# A nanobody interface with a Nautiliaceae thioredoxin

Target, thioredoxin from Nautiliaceae: MKYILTFILIIFIAGCSKNTKPAENHQNIETNQSQQKKPQKENDIIKITFDNFTLKFKENKLIYPKTKTVILFDNNSSYSKAQELVLKKLNVKYYKTDSAYLEKYFNIQYYPTIIVLDKNKTVKYENFTPYEILKAEGF

Starting binder, a nanobody: QVQLVESGGGLVQAGGSLRLSCAASGITVSSYSMAWYRQDPGKQRALVARIYTAGITFYDDSVKGRFTISRDNAKNTVHLQMNSLKPEDTAVYYCNAENHGELDRYWGQGTQVTVSS

Backbone model:
Amino acid sequence: MKYILTFILIIFIAGCSKNTKPAENHQNIETNQSQQKKPQKENDIIKITFDNFTLKFKENKLIYPKTKTVILFDNNSSYSKAQELVLKKLNVKYYKTDSAYLEKYFNIQYYPTIIVLDKNKTVKYENFTPYEILKAEGF
Amino acid sequence: QVQLVESGGGLVQAGGSLRLSCAASGITVSSYSMAWYRQDPGKQRALVARIYTAGITFYDDSVKGRFTISRDNAKNTVHLQMNSLKPEDTAVYYCNAENHGELDRYWGQGTQVTVSS
């Protein structure tokens, strides 16, 4: 679980020391040069499209969809395939993804994982979750 | 402060049995999905068995029919009865508690299970 977060944290620390390097992100230098004459719009909307569905992020925070949205993170394992069959048996509309951005944002560490976005809440089901449990949770 | 404390691991010959226990404090085990995970050296922890708040259970295929997860609400403990043990069951076993809200996830320190041929 923590290994992915630790790796990211290490990269941040290294980038900081020094050197500051600019490792690229100091493209602040190049990007800032193009933007310094006038403030750019402050909103950066990031759009992540998958399975004909799009999630939007502003300032690295999810803009919740207006309707209940079910996302299956699937690594093509036998348990991921079994989870998809359960969602189909439940007759649930769902969207599959392996987006690295979404995996980082939702801290996806196990497959399958189901993310439910509803009424500004995120609910996470890690590892295979049986039909009876999802049905009882209102799927 | 939440604490999960595992016990009951050890060395056992193939074909033998062990009973792992997880004593919880700071949470009520009946309000969480309780699970046992295993970890092999160099690998991510993998789910072995889970018992949901409604009492429904899940078992990995490799342990189905041999392992039983159970919960004792009065003692606030969770158990994993491990029968017909095989050398392949050798691993560190961790107790886990989570609800489906994304921030409530807790782990114990782990207990070693070693199954000799």

The site comprised the target's strand from Thr122 to Glu126, the following loop through Pro130, helix residues Glu132, Ile133 and Glu137, and the separate Tyr79, Gln109 and Tyr110. The binder's framework met target Tyr79, Gln109, Tyr110 and Asn127. Its CDR2 loop lay over the target's loop and helix, and CDR3 ran beside the strand.

Numbering is sequential along each chain rather than by an antibody scheme, and all substitutions were in the binder. Every structure and outcome here was computed, not measured in a laboratory.

## CDR2 and the target's loop and helix

Carrying Arg50Gly/Tyr52Leu/Tyr59Met, the binder was predicted to bind far less readily than the starting design. Arg50 had hydrogen-bonded to the backbone of target Glu126, Tyr52 had rested on target Pro130 and Ile133, and Tyr59 had only grazed target Tyr79. The mutant could not be placed reliably, perhaps because it lost a hydrogen-bond donor and a ring together.

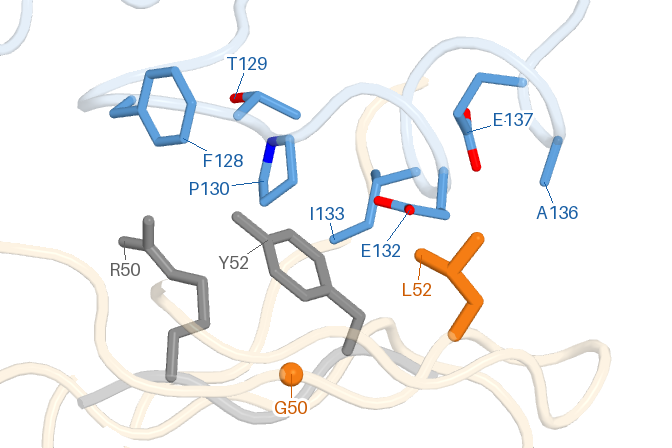
Tyr52Leu and Arg50Gly near target Phe128, Pro130 and Ile133, with old side chains gray, new ones orange and target residues blue. These views use one predicted model apiece and draw its polar contacts as dashes; the text counts only contacts that most of the models share.

With Ile56Phe/Phe58Leu/Glu98Gln/Glu102Gln, the binder was expected to bind much less tightly. Ile56 had lain against target Glu132 and Ile133, and Phe58 against target Tyr79 and Phe128. In CDR3, Glu102 had touched target Thr122, while Glu98 sat near the like-charged target Glu126. No dependable pose emerged, so any relief of that repulsion could not be judged.

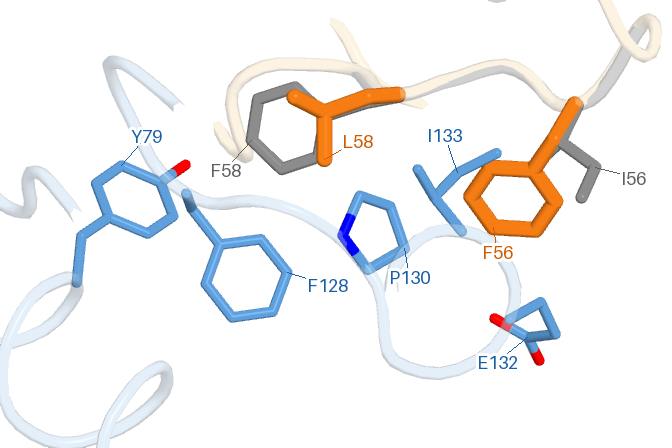
Phe58Leu and Ile56Phe laid onto the earlier pose, beside target Tyr79, Phe128, Glu132 and Ile133.

For Tyr52Trp/Ala54Ser/Arg105Ser, predicted binding improved, and this mutant became the best design so far. Trp52 kept target Pro130 and Ile133 and also reached target Thr129, while Ser54 brushed target Ile133. The pose shifted, Arg50 lost its hydrogen bond, and Ser105 gave up the salt bridge from Arg105 to target Glu126. The broad indole may have outweighed these losses, although it was not tested alone.

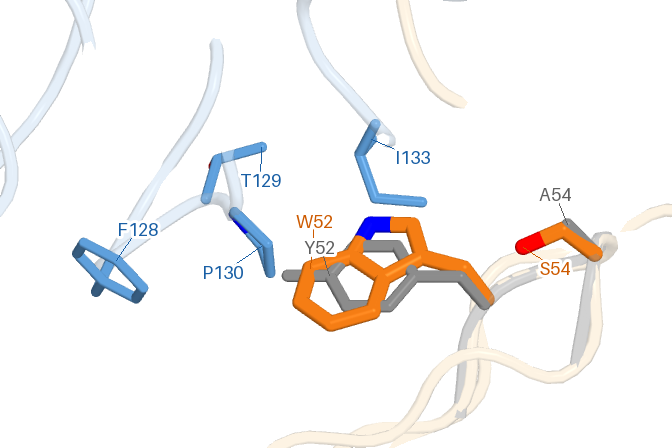
Tyr52Trp and Ala54Ser by target Thr129, Pro130 and Ile133, with the old binder laid onto the new pose.

The Ile56Val/His100Ser/Glu102Leu change was roughly neutral for predicted binding and was not kept. Val56 exchanged target Glu132 for Pro130 while retaining Ile133. Ser100 traded the histidine's contact with target Tyr125 for a hydrogen bond to target Glu137, and Leu102 settled against target Lys124 and Glu126. Gains and losses may have balanced.

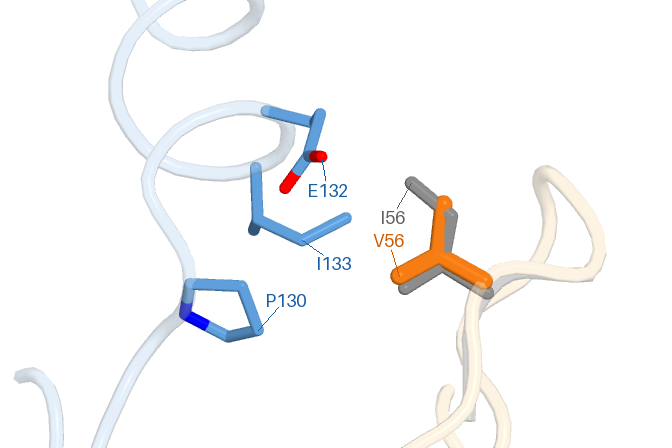
Ile56Val beside target Pro130, Glu132 and Ile133.

With Arg50Lys/Phe58Leu/Glu98Tyr, the modelled complex seemed about as tightly bound, and the best design so far stood. Lys50, like the arginine, just reached target Glu126. Leu58 held target Phe128 but lost Tyr79. Tyr98 replaced a repulsive charge with packing on target Glu126 and a hydrogen bond to the backbone of target Lys124, and His100 gained hydrogen bonds too. Leucine at 58 was thus tolerable, at least in this company.

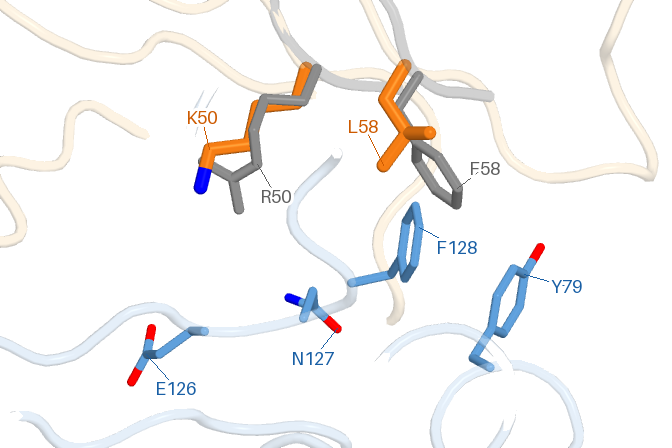
Phe58Leu and Arg50Lys near target Tyr79, Glu126, Asn127 and Phe128.

Carrying Ser54Asn/Ile56Ser/Gly101Asp/Asp104Asn, the binder was predicted to bind far less readily. Asn54 still skimmed target Ile133, and position 104 stayed out of contact. Ser56 lost the isoleucine's hold on target Glu132 and Ile133, and Asp101 lost the glycine's light touch on target Val123 and Tyr125. A small polar residue at 56 plausibly left the nonpolar patch uncovered.

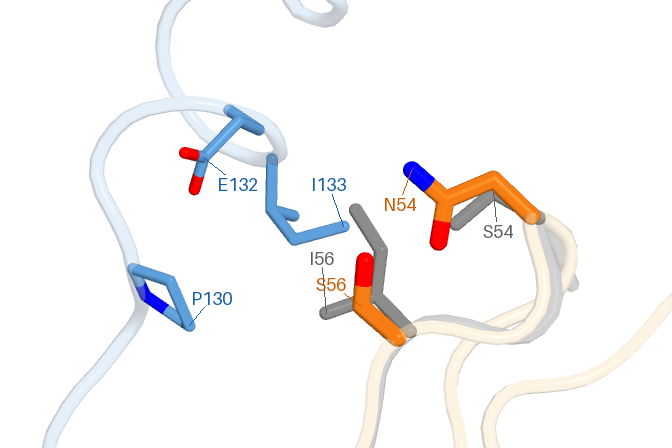
Ile56Ser and Ser54Asn by target Pro130, Glu132 and Ile133.

## The two loops around target Ile133 and Glu137

With Ile56Glu/Phe58Leu/Glu98Leu/His100Tyr, the binder was expected to bind much less tightly. Its placement was uncertain, so explanations were tentative. Glu56 put an acid where isoleucine had touched target Glu132, and Tyr100 added bulk where histidine had met target Tyr125.

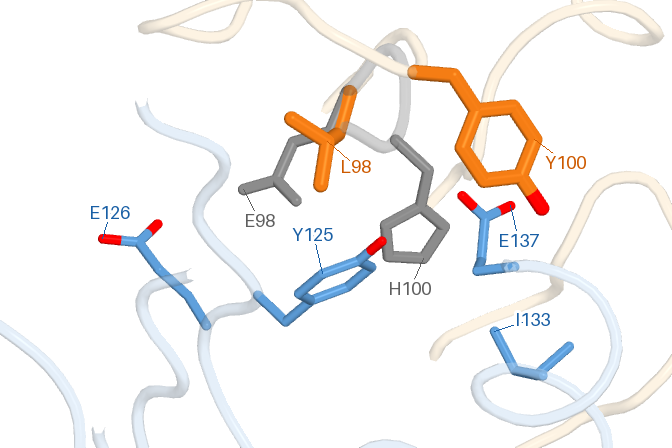
His100Tyr and Glu98Leu laid onto the earlier pose, near target Tyr125, Glu126 and Glu137.

For Ser54Pro/Phe58Leu/Gly101Lys, predicted binding deteriorated sharply. In a shifted pose, Pro54 pressed on target Ile133, Lys101 formed a salt bridge with target Glu137, and Leu58 again lost target Tyr79. These contacts hardly explained so large a drop; proline may have constrained CDR2 unfavorably.

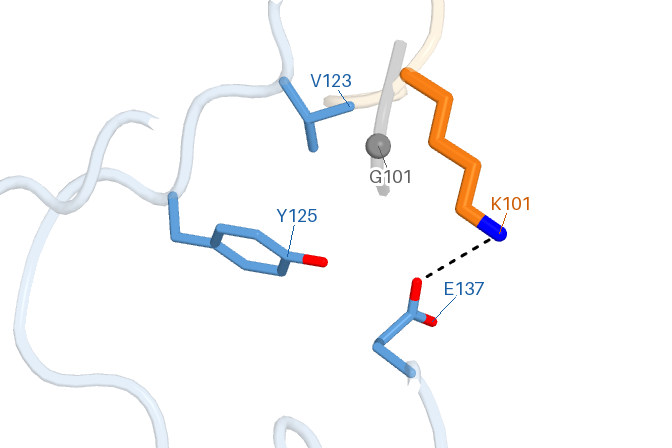
Gly101Lys with target Val123, Tyr125 and Glu137.

The Arg50His/Ser54Asn/Ile56Met/Glu98Ala change hurt predicted binding badly. The pose moved, and His50 lost the arginine's slight contact with target Glu126 and Asn127. Met56 added target Pro130 to its neighbors, Asn54 changed little, and Ala98 removed the like-charge pairing. Losing the long, basic side chain at 50 was one possible cause.

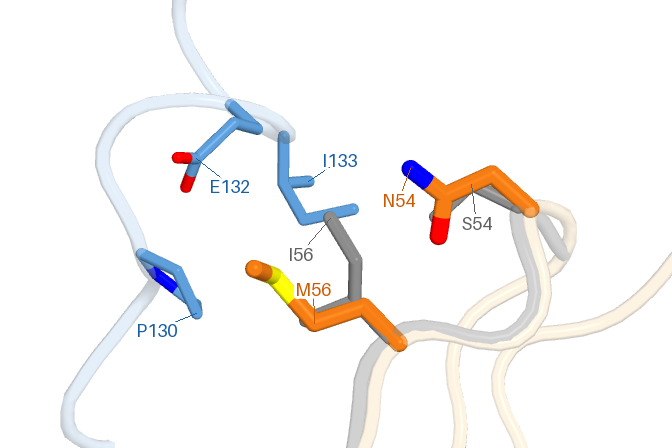
Ile56Met and Ser54Asn near target Pro130, Glu132 and Ile133, with the old binder laid onto the new pose.

With Arg50Trp/Ser54Asp/Tyr59Val/Gly101Ile, the modelled complex seemed far more loosely bound. All four original residues had touched the target only lightly, yet the mutant found no convincing pose. Crowding at 50 or 101, or added negative charge near an acidic site, might have been responsible.

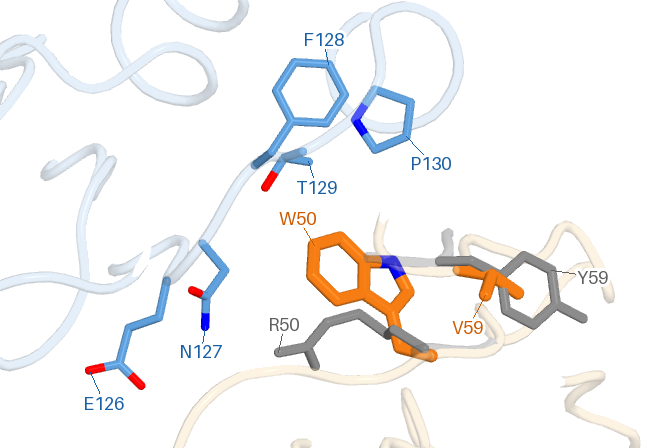
Arg50Trp and Tyr59Val laid onto the earlier pose, by target Glu126, Asn127 and Phe128.

Carrying Phe58Ile/His100Phe/Leu103Asn, the binder was predicted to bind far less readily, and its position was unresolved. The substitutions removed the ring facing target Tyr79 and Phe128, put a larger nonpolar ring by target Tyr125, and made polar a residue bordering target Thr122 and Lys124. Their effects could not be separated.

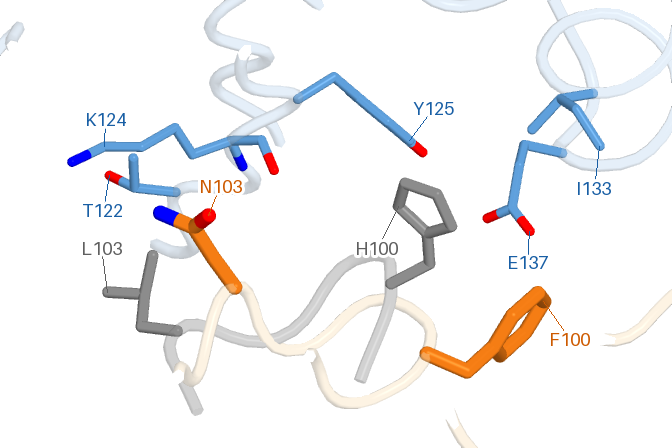
His100Phe and Leu103Asn laid onto the earlier pose, near target Thr122, Lys124 and Tyr125.

With Trp52Ile/Ile56Asp/Phe58Trp/Glu98Asn, the binder was expected to bind much less tightly. No reliable complex was obtained. Ile52 offered less surface than the indole spanning target Thr129, Pro130 and Ile133, and Asp56 brought an acid toward target Glu132, so disruption of CDR2 packing was a reasonable inference.

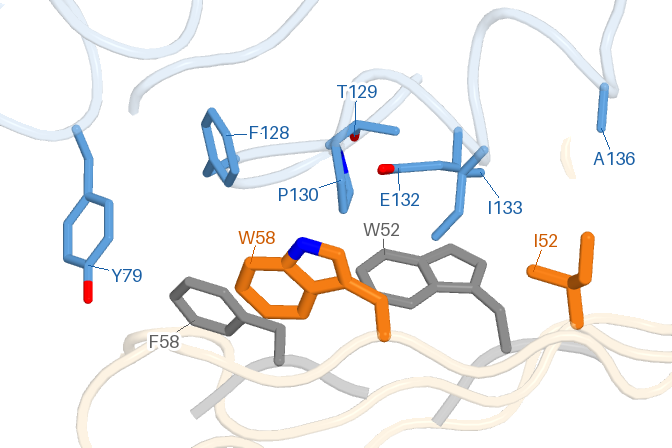
Trp52Ile and Phe58Trp among target Tyr79, Phe128, Pro130 and Ile133.

For Arg50Thr/Ile56Phe/Gly101Met, predicted binding deteriorated greatly. Phe56 covered target Pro130, Glu132 and Ile133, and Met101 leaned on target Val123, but Thr50 fell out of contact. As with the His50 mutant, wider packing at 56 did not rescue a design lacking a long, basic residue at 50.

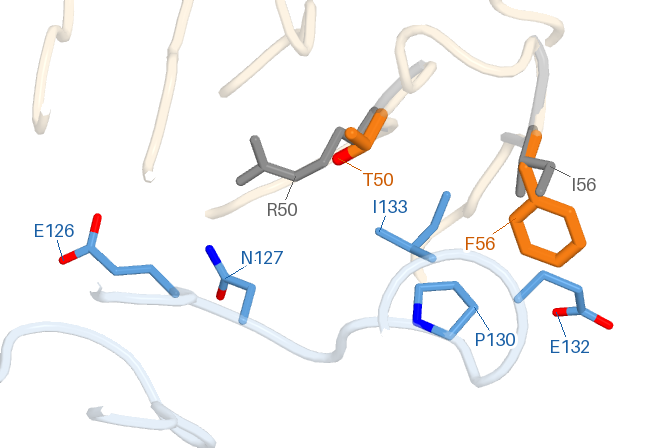
Ile56Phe and Arg50Thr near target Glu126, Asn127, Pro130 and Ile133.

## CDR3 and the target's strand

The Trp52Tyr/His100Pro/Ser105Arg change did severe harm to predicted binding. The pose shifted and Arg105 regained its salt bridge to target Glu126, but Tyr52 lost target Thr129. Pro100 left target Tyr125 and only brushed Glu137. Proline lacks a backbone amide hydrogen, which may have mattered beside a strand, although the two reversions confounded the comparison.

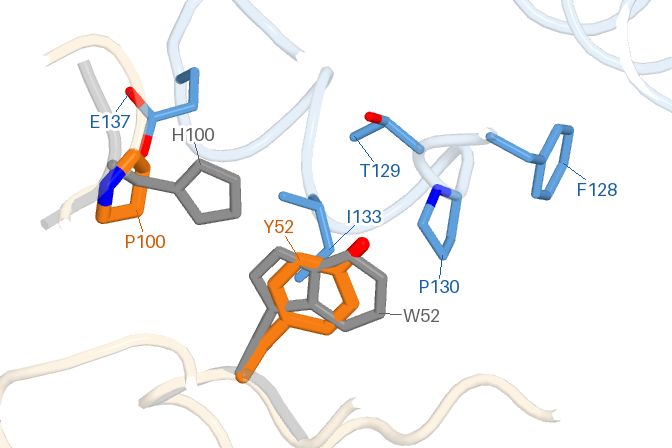
Trp52Tyr and His100Pro by target Thr129, Pro130, Ile133 and Glu137, with the old binder laid onto the new pose.

With Ile56Val/Glu98Asn/His100Ser/Tyr106Leu, the modelled complex seemed more tightly bound, and this mutant became the best design so far. Val56 again sat on target Pro130 and Ile133, and Ser100 hydrogen-bonded to target Glu137. Asn98 and Leu106 made no lasting contact, but Arg50 recovered its bond to the target Glu126 backbone and Leu103 rested on target Thr122. Since Val56 and Ser100 had appeared in a neutral mutant, removing the repulsion at 98 may have contributed, though positions 102 and 106 also differed.

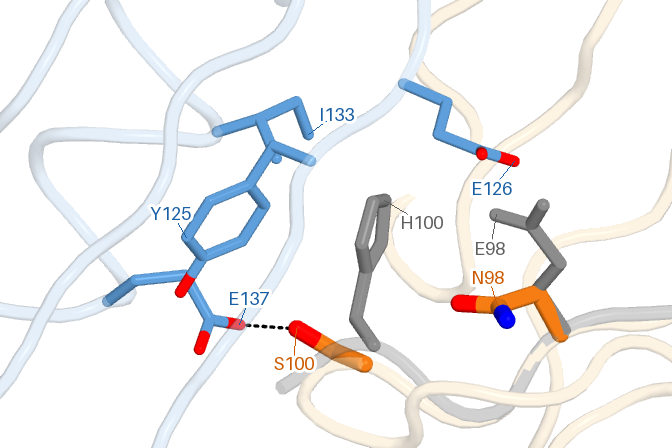
His100Ser and Glu98Asn near target Tyr125, Glu126 and Glu137.

Carrying Arg50Thr/Trp52Phe/Val56Tyr/Gly101Arg, the binder was predicted to bind far less readily than that new design. It could not be positioned with confidence. Threonine was probably too short to reach the target Glu126 backbone, while the smaller ring at 52 and larger one at 56 may have fitted target Pro130 and Ile133 poorly.

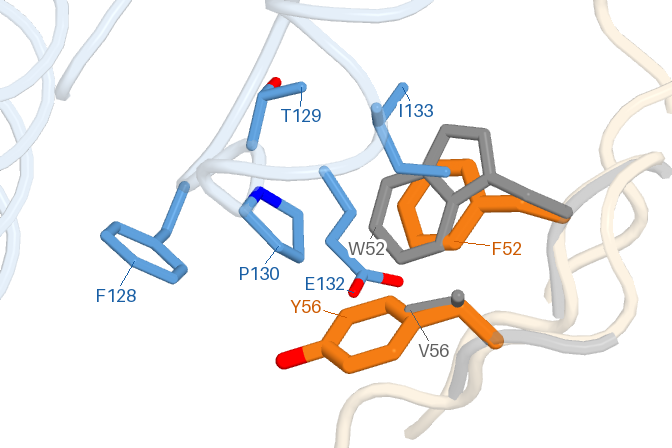
Trp52Phe and Val56Tyr laid onto the earlier pose, by target Thr129, Pro130 and Ile133.

With Arg50Leu/Ser54Ala/Val56Thr/Gly101Pro, the binder was expected to bind much less tightly, again without a trustworthy pose. Leucine's side chain could not donate arginine's hydrogen bond, threonine brought a hydroxyl to the nonpolar patch, and proline would have stiffened CDR3 near target Val123.

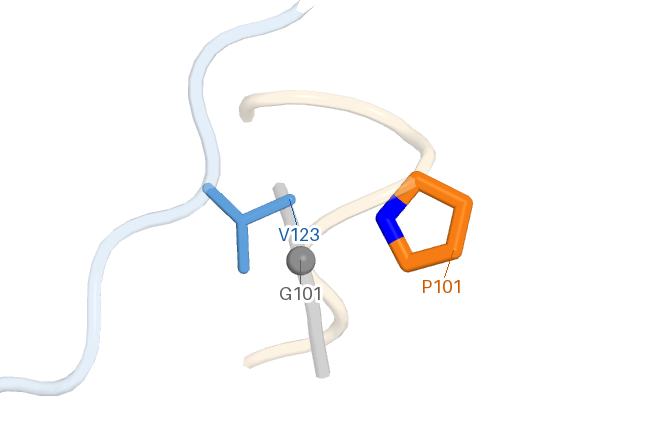
Gly101Pro laid onto the earlier pose, beside target Val123.

For Asn99His/Gly101Lys/Glu102Leu/Asp104Val, predicted binding improved, and the substitutions were kept. In a shifted pose, Lys101 lay against target Val123 and formed a salt bridge with Glu137. Ser100 paired its backbone with target Lys124 and touched Tyr125, while Leu103 reached target Val123. Positions 99, 102 and 104 stayed out of contact, but losing two acids may have suited this acidic site. Lys101 had made the same bridge in a much poorer mutant, so the bridge alone was no guarantee.

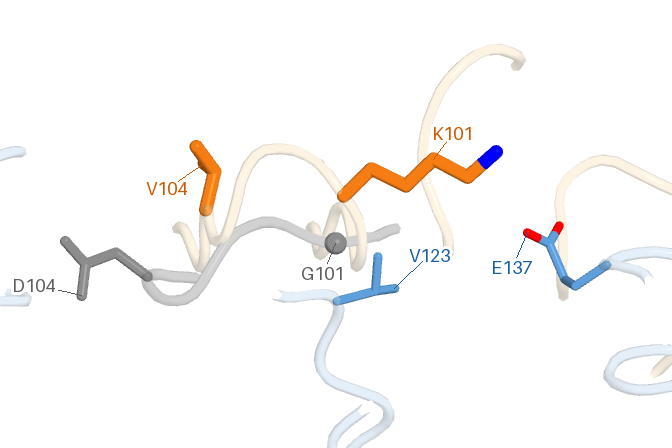
Gly101Lys and Asp104Val with target Val123 and Glu137, the old binder laid onto the new pose.

## The complex as a whole

That mutant was the best overall, with a confidently modelled interface and far better predicted binding than the start. It combined Tyr52Trp/Ala54Ser/Arg105Ser, Ile56Val/Glu98Asn/His100Ser/Tyr106Leu and Asn99His/Gly101Lys/Glu102Leu/Asp104Val.

Final binder: QVQLVESGGGLVQAGGSLRLSCAASGITVSSYSMAWYRQDPGKQRALVARIWTSGVTFYDDSVKGRFTISRDNAKNTVHLQMNSLKPEDTAVYYCNANHSKLLVSLWGQGTQVTVSS

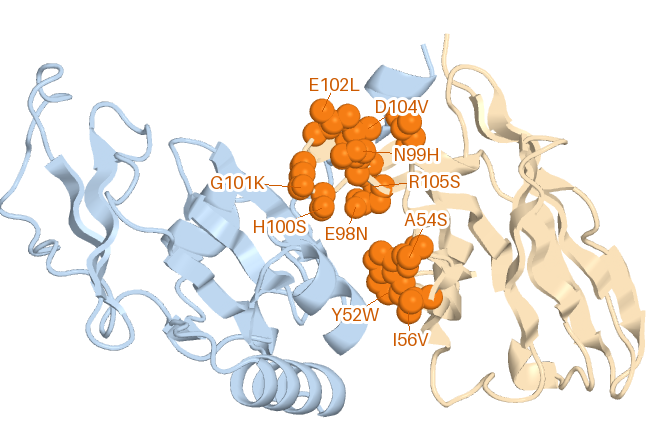
The final complex, with the target pale blue, the binder pale orange and side chains differing from the start as orange spheres.

## What this target wants

Because substitutions came in groups, these preferences remained inferences. In CDR2, the predictions favored tryptophan at 52 over target Thr129, Pro130 and Ile133, valine or isoleucine at 56, and phenylalanine at 58 against target Tyr79 and Phe128, with leucine tolerated once. Position 50 suited a long, basic residue, with arginine bonding to the target Glu126 backbone. The framework contacts of binder Tyr37, Gln44, Leu47, Asp60 and Asp61 persisted but were never varied.

In CDR3, the predictions favored fewer acids, including a neutral residue at 98 near target Glu126. They also favored serine at 100 with its backbone paired to target Lys124, lysine at 101 reaching target Glu137, and leucine at 103 along the strand. They argued against nonbasic residues at 50, smaller residues at 52, polar, acidic or bulky ones at 56, phenylalanine or tyrosine at 100, and proline at 54, 100 or 101.